Mutating a nanobody against a Rokubacteria PARP-type domain-containing protein

The target is a PARP-type domain-containing protein from Candidatus Rokubacteria bacterium, possibly just one domain of it.

Target sequence: MNTQEALRRLIRRKLSDGRLPSDRIPTVWGTPSDGEKCDACDSILAKDQLLMEGTSLAGGRPVQFHVTCFQIWDEERRVLDGEAHRSSS

Starting nanobody, numbered sequentially along the chain: QVQLQESGGGLVQAGGSLRLSCAASGNSFSSLLIGWYRQAPGKEREFVAGILNGYSFSADSVKGRFTISRDNAKNTVYLQMNSLKPEDTAVYYCAAEEPLSGEKYWGQGTQVTVSS

Predicted complex (target, then binder):
């Protein structure tokens, strides 16, 4: 869909420029939102909209995503990791 | 439209286990965000656990004790509840949500009662 394509491109850009972590998030949990901002799309989650939250292996502040944004982020970070491995082999 | 039916609730002693089932009828079950919620008397409904595609996640309050899983061949999502506590007593609801549109459908609920 056009919205999902636009979101994927934004997330890929944020991964490339370091605004989102590229490392795995080893432990993730879900919670209904109380007005948090999604770190992927920068939109405010509505009250009770589910978000996923966790801290990457690099540490730092927890990141918070819409469920769909988390899925796209996880897919895109793996693609970048796979590209890095292929280049170094 | 998806229709959801919960089952598996009942009375159990603290420390015990239950497995809840959420059976779906209708199209597109595998593409929906399926979640378990619970509502104790006098409290707001709260999220327990959810599953979308291959990603499962849970509320912090049940992490390590509850596990969600999906059997796409049976169009069923399970909530395995272990180490149950009296505070887990609630009506448990299954819900399905279209991930992008947010269109949401609730089951009827199943009662879980954990005695001390």
């Amino acid at each position: 869909m056009n919205t999902q394509e636009a979101l994927r491109r934004l997330i890929r850009r944020k991964l490339s420029d370091g605004r989102l972590p590229s490392d795995r998030i080893p432990t993730v949990w879900g919670t209904p939102s109380d007005g948090e901002k999604c770190d992927a799309c920068d939109s405010i989650l509505a009250k009770d909209q589910l978000l996923m939250e966790g801290t990457s292996l690099a540490g730092g502040r927890p990141v918070q995503f819409h469920v769909t944004c988390f899925q796209i982020w996880d897919e895109e970070r793996r693609v970048l990791d796979g590209e890095a491995h292929r280049s170094s082999s | 439209q998806v229709q959801l039916q919960e089952s598996g609730g009942g009375l159990v002693q603290a420390g015990g286990s239950l497995r809840l089932s959420c059976a779906a009828s209708g199209n597109s079950f595998s593409s929906l965000l399926i979640g378990w919620y619970r509502q104790a008397p006098g409290k707001e409904r709260e999220f327990v656990a959810g599953i979308l595609n291959g990603y499962s996640f849970s509320a912090d309050s049940v992490k390590g004790r509850f596990t969600i899983s999906r059997d796409n061949a049976k169009n069923t999502v399970y909530l395995q509840m272990n180490s149950l506590k009296p505070e887990d007593t609630a009506v448990y609801y299954c819900a399905a949500e279209e991930p992008l549109s947010g269109e949401k459908y609730w089951g009827q609920g199943t009662q879980v009662t954990v005695s001390s």

All structures and outcomes here are computed, not measured, so any statement about binding is a prediction.

Step 1 applies N53M and F57E to CDR2 of the starting design, the initial reference. N53 grazes target Q71, and F57 lies against target G30, M52 and V67. The variant ranks lower. It cannot be placed reliably, plausibly because a charged glutamate suits that nonpolar patch poorly, though N53M may contribute.

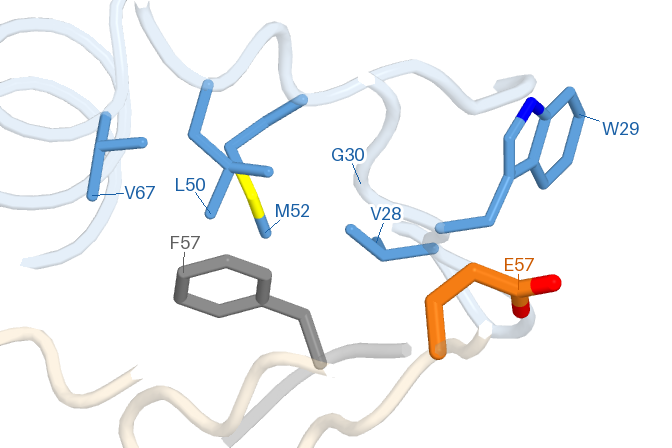
F57E near target G30, M52 and V67, with the old side chain gray, the new one orange and target residues blue. These views use one predicted model apiece and draw its polar contacts as dashes; the text counts only contacts that most of the models share.

Step 2 tries Y55R and F57M in CDR2. Y55 rests on target F70, Q71 and D74 and hydrogen-bonds to D74 and R78, while F57 covers its nonpolar patch. The calculation disfavors the pair. No dependable pose emerges, and trading two rings for flexible chains may cost too much packing.

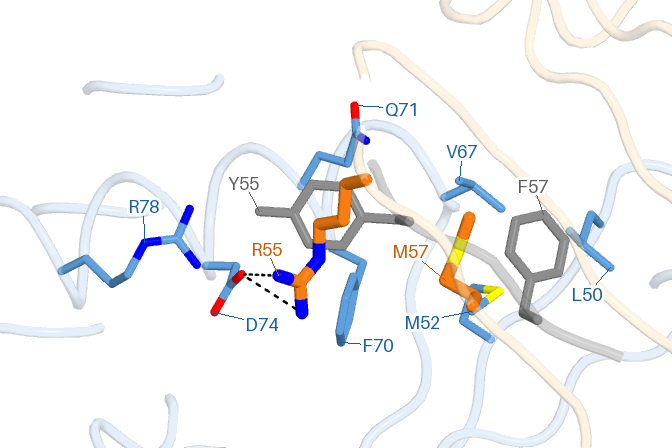
Y55R and F57M near target M52, V67, F70, Q71, D74 and R78.

Step 3 makes A59Q at a CDR2 residue that only brushes target G30. The rank is essentially unchanged, and the reference stays. Q59 finds no lasting partner, which suggests its amide has little to offer here, and binder L100 loses contact with target T68.

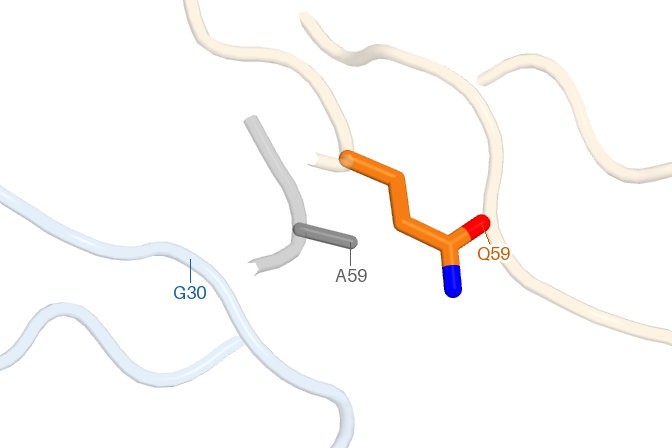
A59Q beside target G30.

Step 4 combines N53L, at the edge of target Q71, with L100A in CDR3, where the leucine leans on target T68. This design ranks below the reference. Its placement is uncertain. Alanine may be too short to replace the leucine's contact, but the two mutations cannot be separated.

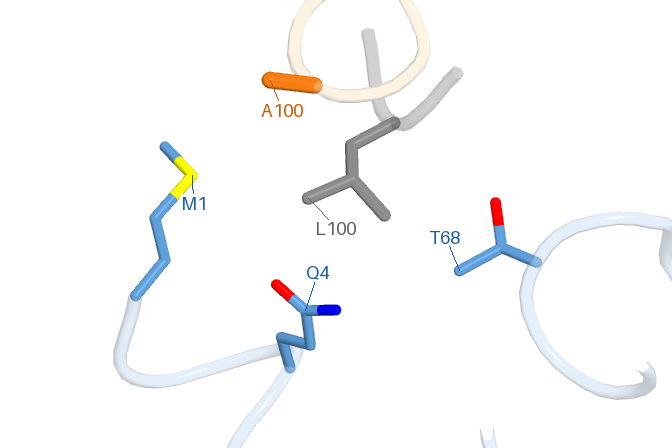
L100A laid onto the earlier pose, near target M1, Q4 and T68.

Step 5 introduces L52Q and S58N in CDR2. L52 touches target V67 and Q71, with a backbone hydrogen bond to Q71, and S58 pairs backbone to backbone with target G30. The calculation favors the variant, which becomes the reference. Q52 retains V67 and the Q71 bond and adds a hydrogen bond to target T68, while N58 preserves the G30 pairing. Binder E97 also gains a bond to the backbone of target L50. The added polar contacts may explain the gain.

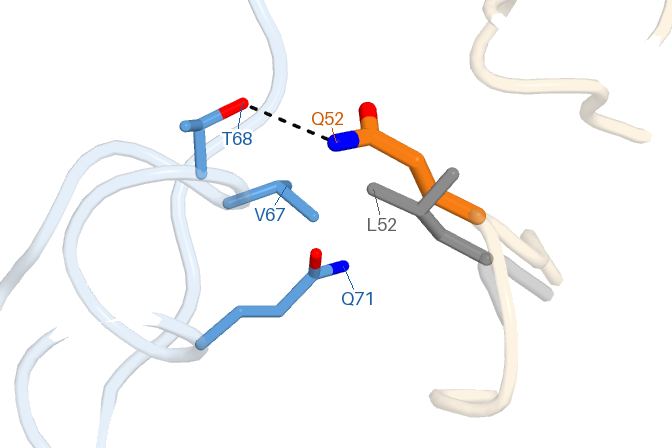
L52Q among target V67, T68 and Q71.

Step 6 tests Q52Y and F57N. Q52 meets target V67, T68 and Q71, and F57 now spans target G30, L50, M52 and V67. The result ranks far lower. No reliable complex is predicted. A small polar asparagine probably covers the nonpolar patch badly, and the tyrosine's own effect is unknown.

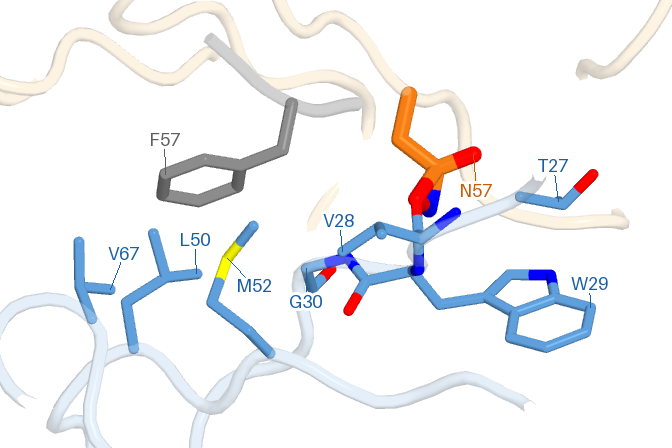
F57N near target G30, L50, M52 and V67.

Step 7 pairs N58I with L100W. N58 holds the backbone pairing with target G30, and L100 now makes a backbone hydrogen bond to target Q49. Together they are disfavored by the calculation. W100 reaches target L7 and T68, but I58 has no stable contact. Binder F47 also loses target P32, and Q52 loses V67 and its backbone bond to Q71. The new packing apparently fails to offset this loosening.

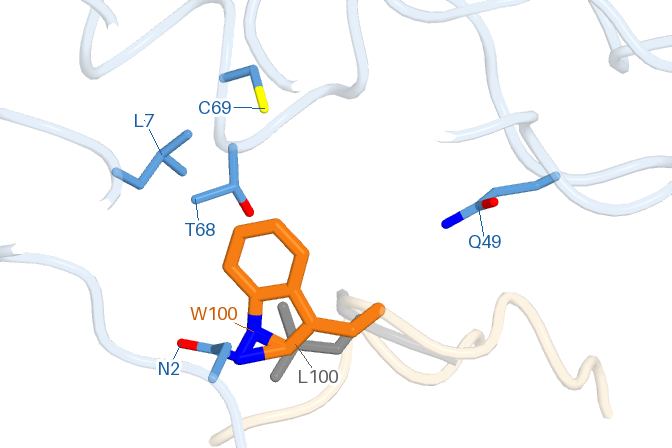
L100W near target L7, Q49 and T68.

Step 8 changes CDR3 with E97L and L100R. E97 lies against target Q49 and L50 and hydrogen-bonds to the L50 backbone, while L100 bonds to Q49. The rank drops sharply. The model cannot settle on a pose. Leucine has no side-chain group to make glutamate's hydrogen bond, a possible cause alongside the new positive charge at 100.

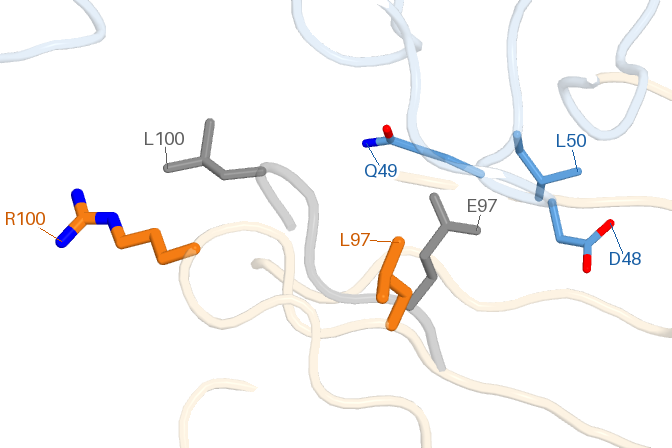
E97L and L100R laid onto the earlier pose, near target D48, Q49 and L50.

Step 9 brings in Y55V and K104F. Y55 sits on target F70, Q71 and D74 and bonds to D74, while K104 in CDR3 bonds to the backbone of target D48. The calculation strongly disfavors this combination. The nanobody adopts a different pose, with V55 just skimming target Q71 and E75, and F104 against target L50. Losing hydrogen bonds in two loops at once may allow the shift.

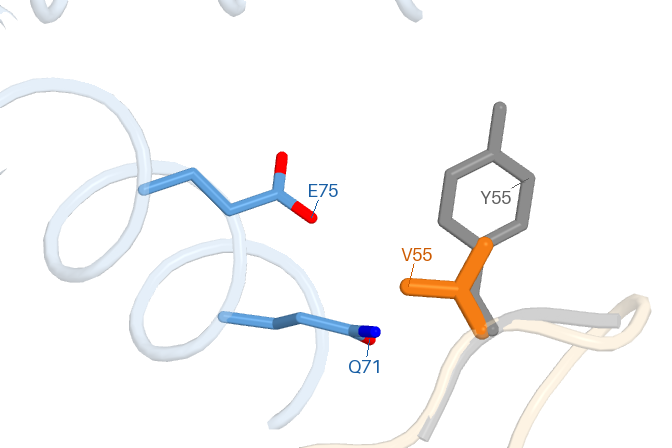
Y55V near target Q71 and E75, with the old binder laid onto the new pose.

Step 10 makes F57A, A59V and G102D. F57 covers target G30, L50, M52 and V67, whereas A59 and the CDR3 residue G102 only graze target G30 and Q49, respectively. The variant ranks much lower and has no trustworthy pose. Removing the ring is the likeliest cause, since F57 has by far the most contact to lose.

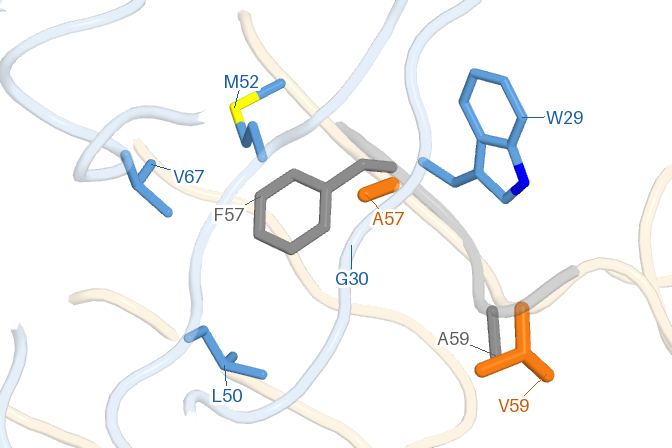
F57A and A59V laid onto the earlier pose, near target G30, L50, M52 and V67.

Step 11 tries G54E in CDR2 with G102T. G54 has no regular partner, and G102 is marginally in contact with target Q49. The design ranks about level with the reference, which is kept. E54 stays free, T102 meets target A46, and binder L100 reaches target H66. Q52 swaps its backbone bond to target Q71 for a side-chain one, while E97 loses target Q49 and its bond to L50. Gains and losses seem to cancel.

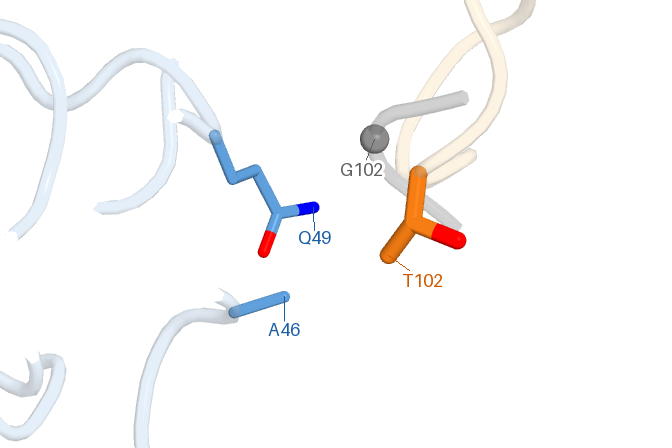
G102T near target A46 and Q49.

Step 12 applies Q52F and L100Y. Q52 touches target V67 and bonds to T68 and Q71, and L100 bonds through its backbone to target Q49. This variant ranks higher and takes over as the reference. F52 lies across V67, T68 and Q71 without the hydrogen bonds, Y100 keeps the Q49 bond, and binder F57 trades target L50 for V28. A broad ring may suit this helical surface better than an amide, although Y100 could share the credit.

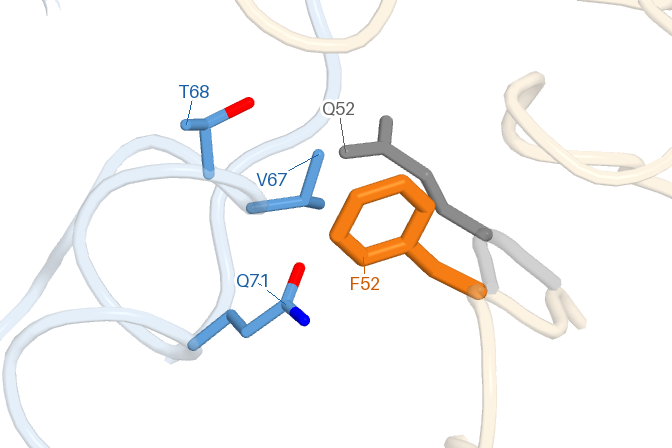
Q52F against target V67, T68 and Q71.

Step 13 combines N58Y, E97F and S101Q. N58 pairs with target G30, E97 contacts target Q49 and bonds to the L50 backbone, and S101 in CDR3 skims target A46 and Q49. The set is heavily disfavored by the calculation, and its pose is unresolved. As in step 8, a nonpolar residue replaces E97, which points to the lost hydrogen bond without proving it responsible.

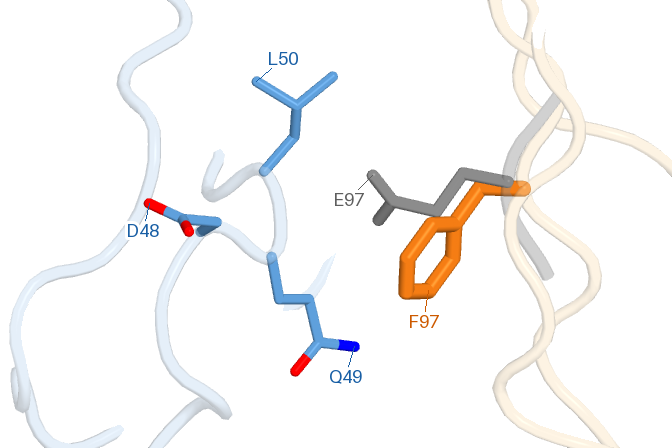
E97F laid onto the earlier pose, near target D48, Q49 and L50.

Step 14 tests Y55V alone, replacing the tyrosine that lies along target F70, Q71 and D74 and bonds to D74. The mutant ranks lower. V55 touches only target M52. This loss belongs to position 55, probably because valine has neither the ring's reach nor its hydroxyl.

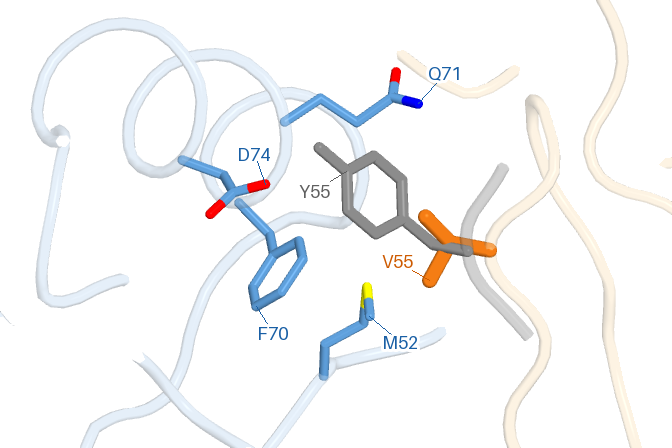
Y55V near target M52, F70, Q71 and D74.

Step 15 makes S56P at a CDR2 residue with no sustained target contact. The calculation favors it, and it is carried into the reference. P56 makes no steady contact either, so contacts do not explain the gain. Proline may stiffen the backbone between Y55 and F57 in a useful shape.

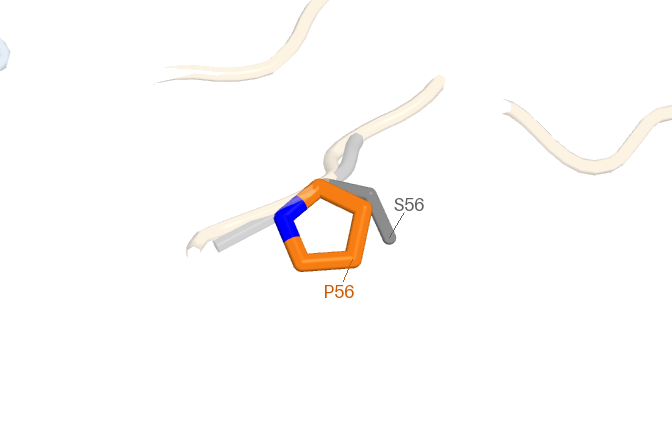
S56P, with no target residue close enough to be drawn.

Step 16 introduces N58W, E98D and S101T. N58 pairs with target G30, E98 in CDR3 has no steady partner, and S101 lightly touches target A46 and Q49. The trio ranks higher and forms the new reference. W58 makes backbone hydrogen bonds with both V28 and G30 of the target. D98 and T101 behave like their predecessors, and binder E97 loses target Q49. Longer pairing along the target strand is a plausible reason, though no mutation is isolated.

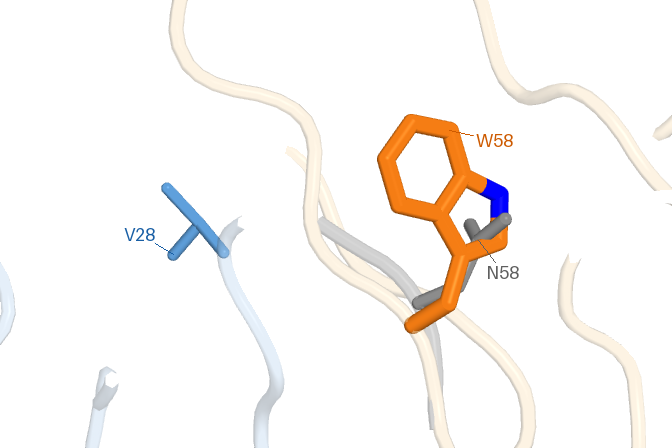
N58W beside target V28.

Step 17 tries L33E, P99F and G102F. L33 in CDR1 rests on target L50 and V67, P99 in CDR3 touches target T68 and bonds through its backbone to Q49, and G102 grazes Q49. The design falls far below the reference. It has no reliable placement, perhaps because a charge meets two nonpolar side chains or because CDR3 changes shape.

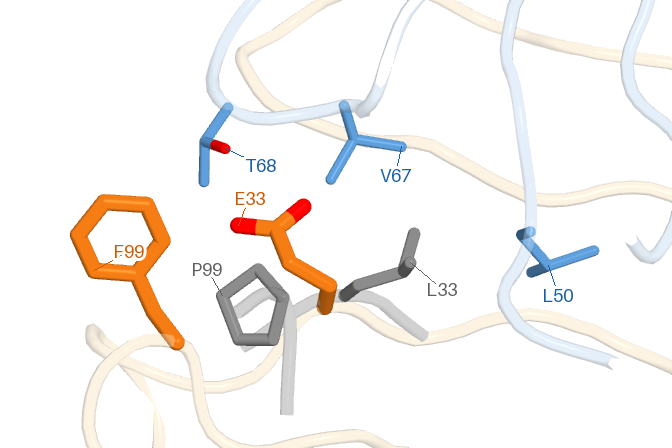
L33E and P99F laid onto the earlier pose, near target L50, V67 and T68.

Step 18 makes A59G, P99Y and G102R. A59 brushes target W29 and G30, P99 holds target Q49 and T68, and G102 sits at the fringe of Q49. The calculation disfavors these by a wide margin, leaving the pose in doubt. This variant and the preceding one both replace P99 and G102 with large residues, which may distort CDR3.

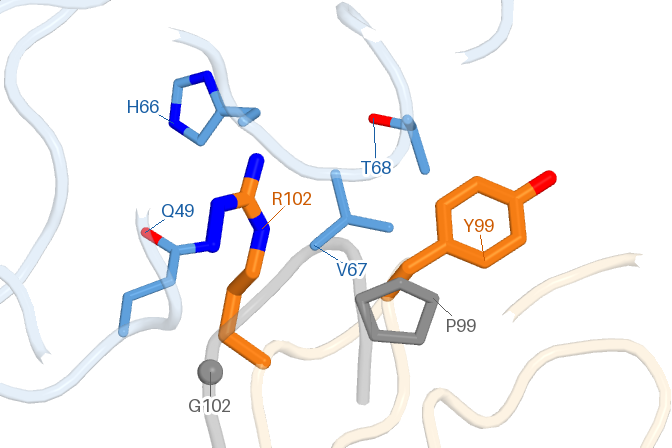
P99Y and G102R near target Q49, H66, V67 and T68.

Step 19 makes Y100F, where the tyrosine has a backbone bond to target Q49 and now also rests on T68. The rank hardly moves, so Y100 is retained. F100 keeps both contacts, suggesting that the hydroxyl contributes little.

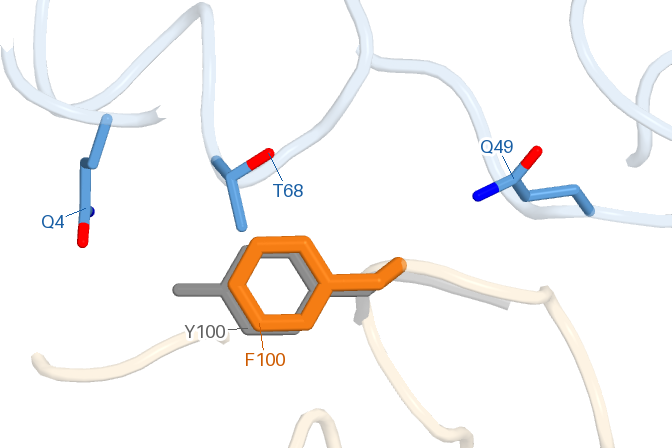
Y100F near target Q4, Q49 and T68.

The best design is the reference from step 16, carrying L52F, S56P, S58W, E98D, L100Y and S101T relative to the start. It ranks far higher than the starting nanobody, and its interface is predicted with confidence.

Final sequence: QVQLQESGGGLVQAGGSLRLSCAASGNSFSSLLIGWYRQAPGKEREFVAGIFNGYPFWADSVKGRFTISRDNAKNTVYLQMNSLKPEDTAVYYCAAEDPYTGEKYWGQGTQVTVSS

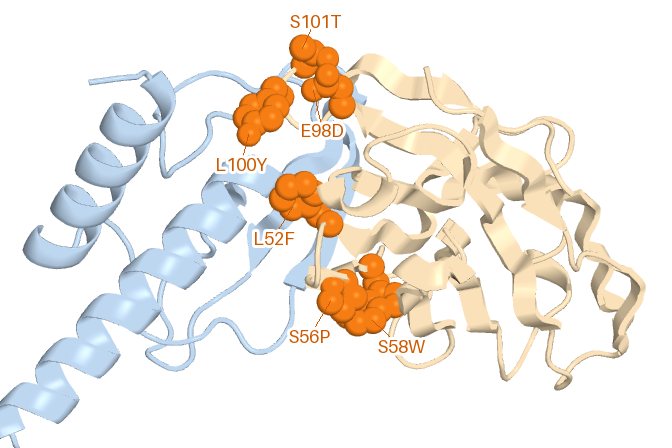
The final complex, with the target pale blue, the binder pale orange and side chains that differ from the start as orange spheres.

Against this target, the predictions favor an aromatic CDR2 spanning the strands and the neighboring helix. Binder F57 covers target V28, W29, G30, L50, M52 and V67, with binder L33, Y37 and F47 adding nonpolar contact around L50. On the target helix, F52 lies over V67, T68 and Q71, N53 bonds to Q71, and Y55 supplies a ring for F70 and a hydroxyl for D74. Proline is favored at 56, and position 58 should preserve backbone pairing with the target strand, as tryptophan does. In CDR3, the predictions favor E97 and K104 bonding to the backbones of target L50 and D48, with P99 and either tyrosine or phenylalanine at 100 holding Q49 and T68.

The clearest mutation to avoid is Y55V. Replacing F57, making E97 nonpolar, charging position 33 and putting aromatics at 99 are also disfavored, though each is seen only in combination with other mutations.